# Designing a minibinder for restriction endonuclease subunit S

The target is restriction endonuclease subunit S from Lactobacillaceae.

Target sequence: MGQIARIQGGGTPDSKNKDYWDGDINWFTPTEVGHSVFLNESRIKITKNGLDHSSAKLMPKDSILMTSRAGVGSMGILNEPAATNQGFQSFILKSVYPYFIYAMQPIISKIANKLASGSTFTEISGTEVKKISIAIPLDEAEQKSVGRMAKVLDDTIAAN

Starting binder: MIVETKEIKFESFTVRFSITDKNDLSMEIFDDGKLLDKKEAKLVSGEVAVLVSSVGKHKEVNI

Predicted complex (target, then binder):
Amino acid sequence: MGQIARIQGGGTPDSKNKDYWDGDINWFTPTEVGHSVFLNESRIKITKNGLDHSSAKLMPKDSILMTSRAGVGSMGILNEPAATNQGFQSFILKSVYPYFIYAMQPIISKIANKLASGSTFTEISGTEVKKISIAIPLDEAEQKSVGRMAKVLDDTIAAN
Amino acid sequence: MIVETKEIKFESFTVRFSITDKNDLSMEIFDDGKLLDKKEAKLVSGEVAVLVSSVGKHKEVNI
């Protein structure tokens, strides 16, 4: 596992089993990510059975979804627990302010795309994501200050 | 115009926050001195200079 996050891939329940779909569990696909900072409800939802009988993994609120293909490095912050399909390498954060990590998306995305460009298909693996390094403030209060400055910018830009 | 800046640097990257005397806040990210990304907006009156709490001490970690 990485030093500040557990890197979590996704999964897809068997599409032929109707018991796995139309449930209450959010399940994001890459097209739903990169358009707003926070992610609320997914377009498609799966059941507990679908979650339990697939490689999909439920991630808690404040996890950061990151697309791993078809536009590597788009991000969103979970406002509610969710799972994803396989097009993600997402961050279950340990002891770091989520908005600080989100604010570093331009750096993380650049490194991720550099790593992904070494393959025939532009895609980044969980092993490659674990190699991405960033600087974090030692003081958690500074992490929050930096993340909050970025949030003020994002909120102000969105309101315009 | 710029009244305060704070920076975080590691490897080739620099993250810079700046605020002007007209309450323009910017966040710039450089890679080897080249601008990689920039966000800027004019803060509403009463939004505080959040740069005060930035200390600049950091460590490099793997995600």

All structures and binding changes here are computed predictions, not measurements.

## V55I and K59I

Q: What is your best estimate: do V55I and K59I strengthen, weaken or preserve binding?

A: They preserve it, by this estimate, so the starting binder remains the incumbent. Loop position 55 only grazed target E142. I59 drops lysine's packing against target I136 but keeps the backbone hydrogen bond to it, which needs no particular side chain.

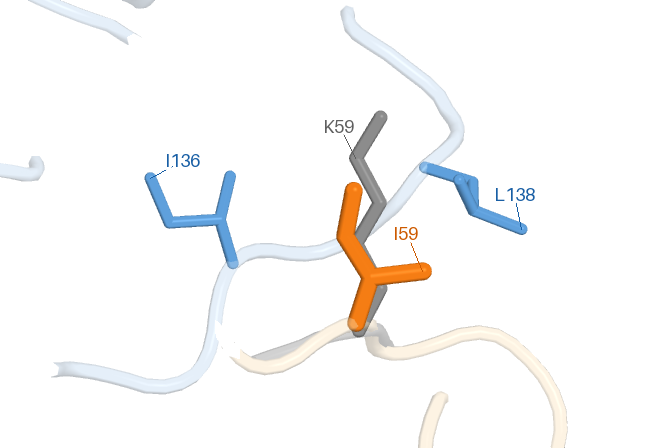
K59I beside target I136 and L138, with the old side chain gray, the new one orange and target residues blue. These views use one predicted model apiece and draw its polar contacts as dashes; the text goes by what most predictions agree on, which may be fewer bonds.

## V50K and H58Y

Q: Is the V50K/H58Y design a weaker or stronger partner?

A: Stronger, the prediction says, and it becomes the incumbent. H58, on the last strand, rested against target A135. The longer tyrosine also reaches target I136 and P137 and hydrogen-bonds to target E142. That probably matters more than helix position 50, which loses only faint contacts.

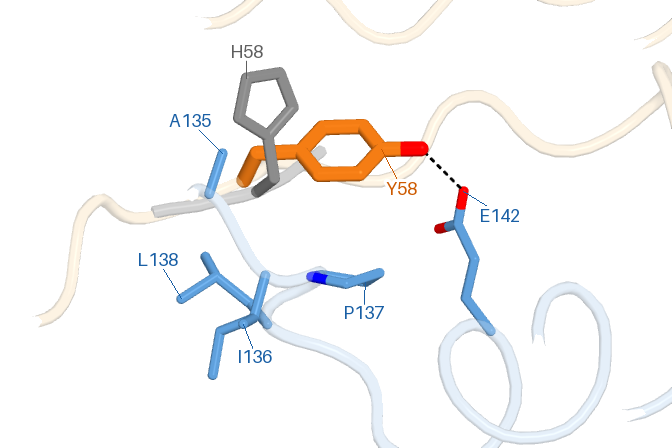
H58Y with target A135, I136, P137, L138 and E142.

## L43K, V55I and G56D

Q: Does the L43K/V55I/G56D design bind less or more avidly than the incumbent?

A: Far less avidly, as modelled, so it is dropped. Among these loop residues, L43 packed against target V152 and the G56 backbone hydrogen-bonded to target E142. The new design has no reliable pose, so contacts cannot explain the loss.

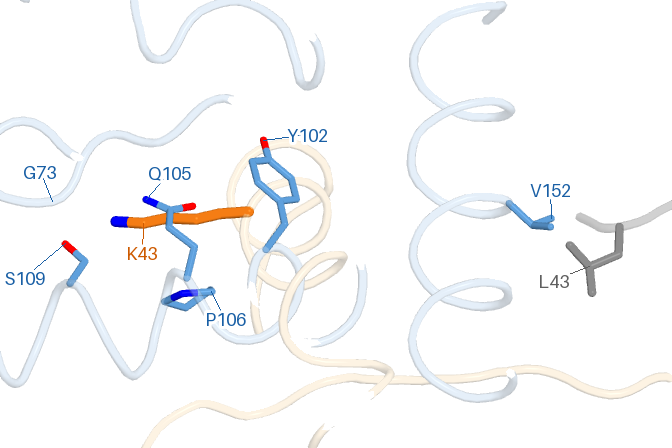
L43K laid onto the earlier pose, with target residues including Y102, P106 and V152.

## L36D and K59W

Q: Do L36D and K59W raise binding?

A: They don't; they lower predicted binding sharply and are discarded. Strand residue 36 trades packing on target P106 and K110 for a salt bridge to the latter, while neighboring binder residues I29 and D37 lose contacts. W59 keeps its backbone bond. Either a charge beside this nonpolar patch or tryptophan's bulk could be responsible.

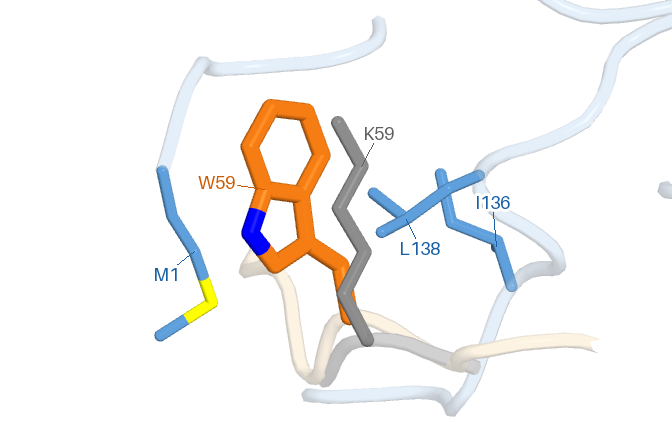
K59W with target M1, I136 and L138.

## D37M, L43K and G56D

Q: If the binder carried D37M, L43K and G56D, would binding get stronger?

A: Yes, it is predicted to, and all three carry forward. Strand residue 37 still lies against target P106, whose nonpolar ring plausibly prefers methionine to aspartate. K43 and D56 lose their predecessors' contacts, but binder M27 gains target L153 and binder V48 takes over target V152. Evidently L43K and G56D are tolerable in this company.

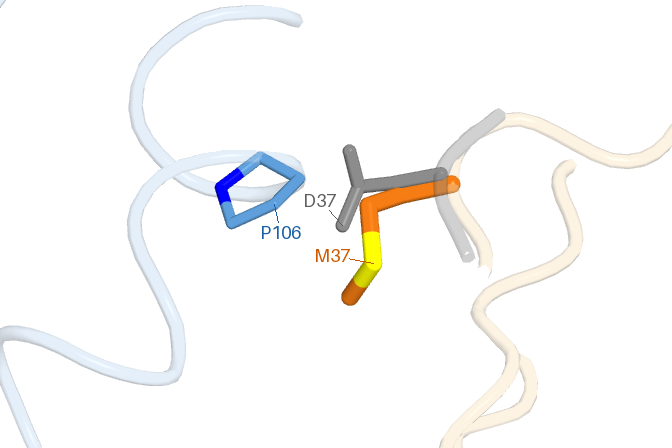
D37M beside target P106.

## F17I and V61A

Q: Might the F17I/V61A design be expected to bind more poorly?

A: Yes, much poorer binding is expected, and the incumbent stays. Strand residue 17 leaves target V146 and M149 for L153. On the last strand, A61 keeps the backbone bond to target I134 but loses valine's packing on target Q3, I4 and I136. Both smaller side chains probably leave hydrophobic surface uncovered.

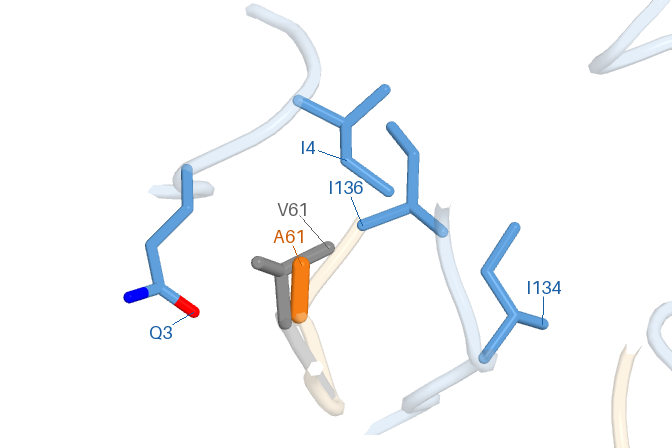
V61A with target Q3, I4, I134 and I136.

## F13Y and V61L

Q: By your estimate, do F13Y and V61L strengthen, weaken or preserve binding?

A: They weaken it, by this estimate, and are not kept. Strand residue 13 holds target I107 and I111 but loses K110. L61 touches only target I136, and its backbone bond to target I134 disappears. Valine's compact, strand-favoring shape may fit better than leucine.

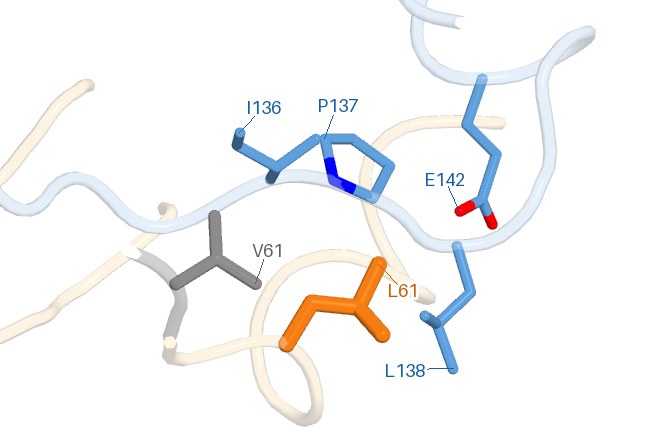
V61L, with the old binder laid onto the new pose, near target I136, P137, L138 and E142.

## L36S and A41G

Q: Is the L36S/A41G design a weaker or stronger partner?

A: Neither, in the model, so the incumbent stands. S36 gives up target P106 and merely brushes K110, while G41, on the same strand, loosens alanine's contact with target T156. These contacts seem dispensable, so lost L36 packing alone hardly explains the L36D/K59W result.

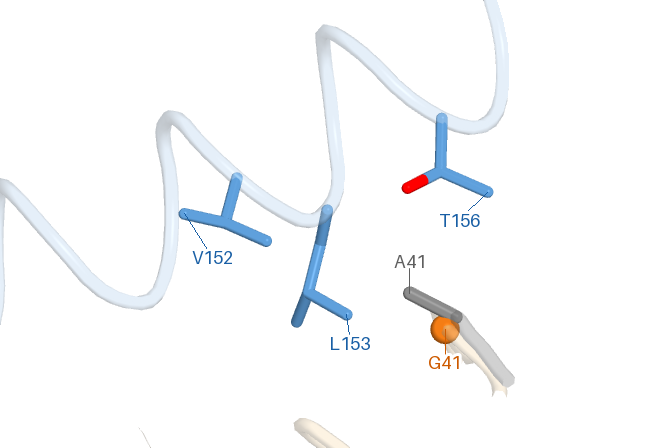
A41G with target V152, L153 and T156.

## M37D and D56L

Q: Does the M37D/D56L design bind less or more avidly?

A: Much less avidly, by prediction, and it is set aside. M37 covered target P106, whereas D56 had no lasting contact. Restoring a charge beside the proline may hurt, but with no trustworthy pose the cause stays open.

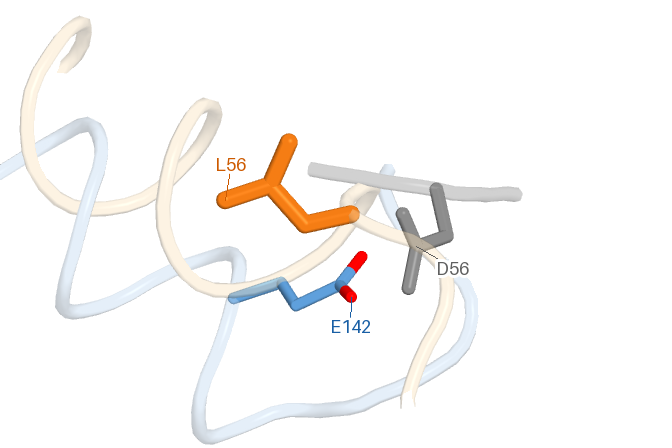
D56L laid onto the earlier pose, beside target E142.

## E11Q, K39Q and D56E

Q: Do E11Q, K39Q and D56E raise binding?

A: They don't; predicted binding is flat, and none is kept. Strand residue 39 swaps its salt bridge with target D154 for a hydrogen bond and still packs on target L153 and I157, so its charge looks optional. In the loops, Q11 hydrogen-bonds to the target S133 backbone and E56 skims target E142.

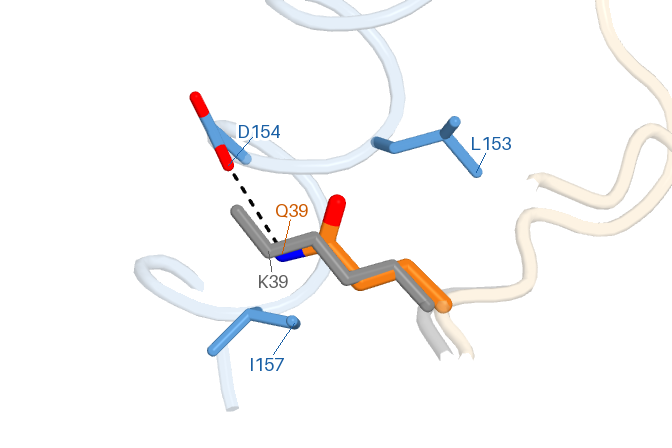
K39Q with target L153, D154 and I157.

## K22N, M37D and L51Q

Q: With K22N, M37D and L51Q, would binding get stronger?

A: No, it is predicted to weaken greatly, leaving the incumbent in place. Helix residue 51 loses its packing on target S145, R148 and M149, and D37 leaves target P106. The binder shifts, pulling its F10 off the target. Loop position 22 has no stable contact either way, so replacing the two hydrophobic residues is the likelier cause.

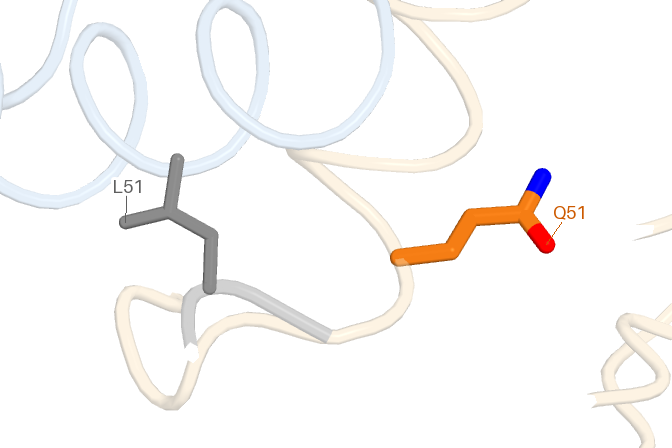
L51Q, with the old binder laid onto the new pose and no target residue near enough to draw.

## F10L, T14I and K59E

Q: Might the F10L/T14I/K59E design be expected to bind more poorly?

A: Yes, poorer binding is expected, so it is rejected. On the first strand, L10 keeps target I134 and A135 but misses I107, which phenylalanine's larger ring reached. Position 14 stays off the interface and E59 keeps lysine's contacts, though binder V61 and N62 lose contacts with target Q3.

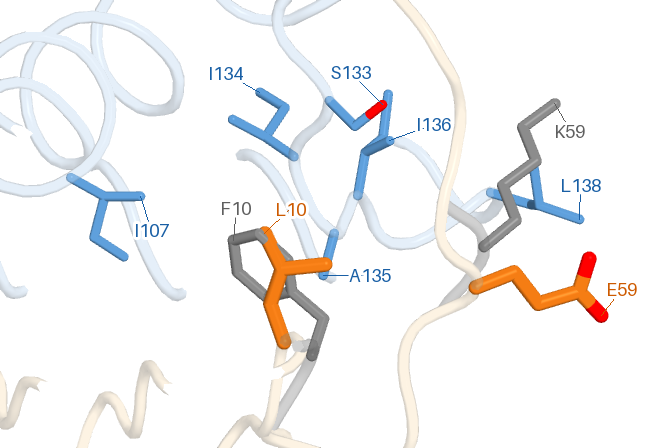
F10L and K59E with target I107 and S133 through I136, plus L138.

## D31P and K59Q

Q: Would you estimate that D31P and K59Q strengthen, weaken or preserve binding?

A: They weaken it greatly, by this estimate, and neither carries forward. P31 replaces a salt bridge to target K110 with simple packing, and proline, lacking a backbone NH, may disturb its strand. Q59 retains lysine's contacts, making D31P the likelier culprit.

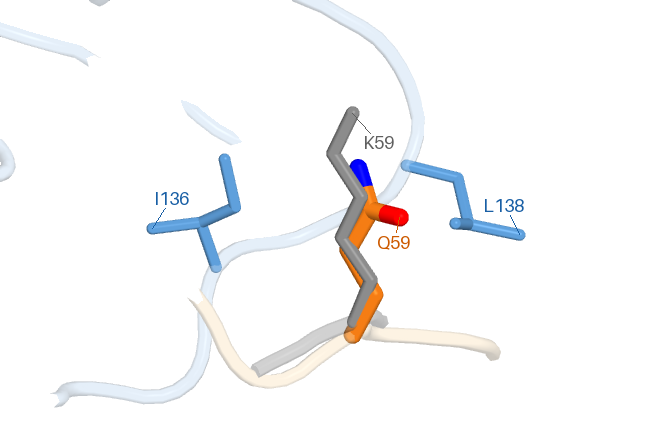
K59Q with target I136 and L138.

## V61A and I63N

Q: Is the V61A/I63N design a weaker or stronger partner?

A: Far weaker, the model suggests, so the incumbent holds. Terminal I63 nestled among target F91, I108, I132 and I134, a hydrophobic pocket ill suited to asparagine, which makes no lasting contact. A61 now touches only target L138. Binder positions 57, 59, 61 and 63 lose their backbone bonds to the target, suggesting that side-chain fit holds this strand in register.

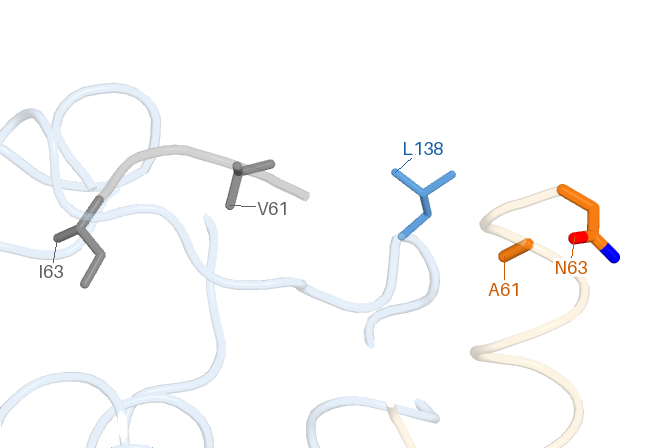
I63N and V61A, with the old binder laid onto the new pose, near target L138.

## F13I and L25V

Q: Does the F13I/L25V design bind less or more avidly?

A: Far less avidly, as computed, and it is discarded. I13 keeps target I107 but loses K110 and I111, while V25 keeps target M149 but loses L153. Both strand positions remain hydrophobic, so reach seems to matter too.

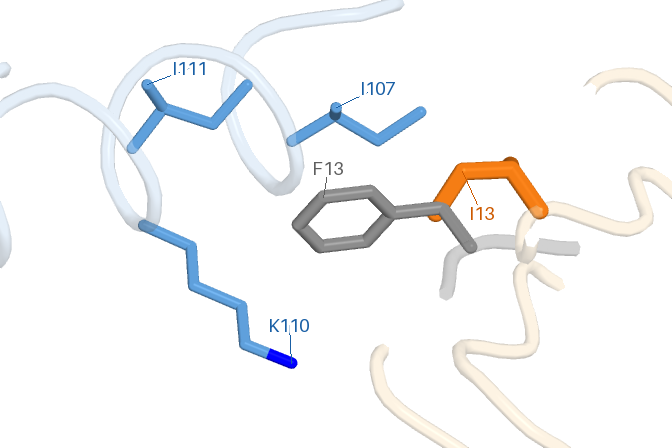
F13I with target I107, K110 and I111.

## E11D and V55F

Q: Do E11D and V55F raise binding?

A: They do, in the prediction, and both are kept. Loop residue V55 touched target P137, whereas phenylalanine spreads over target E142, V146 and M149. D11 makes no lasting contact, so the ring probably supplies the gain, reaching helix surface that isoleucine did not.

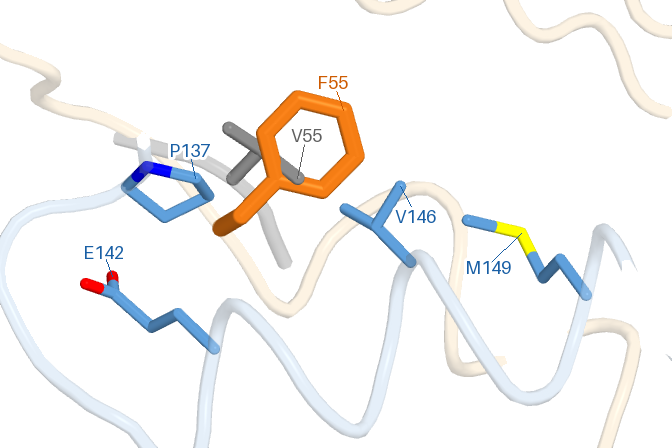
V55F with target P137, E142, V146 and M149.

## What this target wants

The best design carries E11D, D37M, L43K, V50K, V55F, G56D and H58Y, and is predicted to bind far better than the start.

Final binder: MIVETKEIKFDSFTVRFSITDKNDLSMEIFDDGKLLMKKEAKKVSGEVAKLVSSFDKYKEVNI

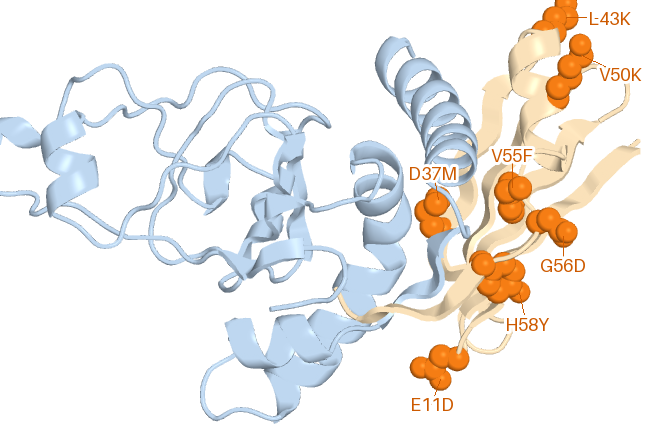
The final complex, with the target pale blue, the binder pale orange and changed side chains as orange spheres.

Since mutations came in groups, each position's role is an inference. The predictions favor a terminal binder strand paired with the target backbone at I132 to L138 and Q3 to A5, anchored by valine at binder position 61 and isoleucine at 63.

They also favor broad hydrophobic cover of the target's helices: binder F10 and F13 over target I107, binder M37 on target P106, and binder F17, L25, L51 and F55 around target M149. Binder D31 supplies a salt bridge to target K110, while binder positions 36, 39 and 41 tolerate some change.

The predictions argue against shrinking the hydrophobic anchors, making binder positions 37, 51 or 63 polar, lengthening V61, or putting proline at 31.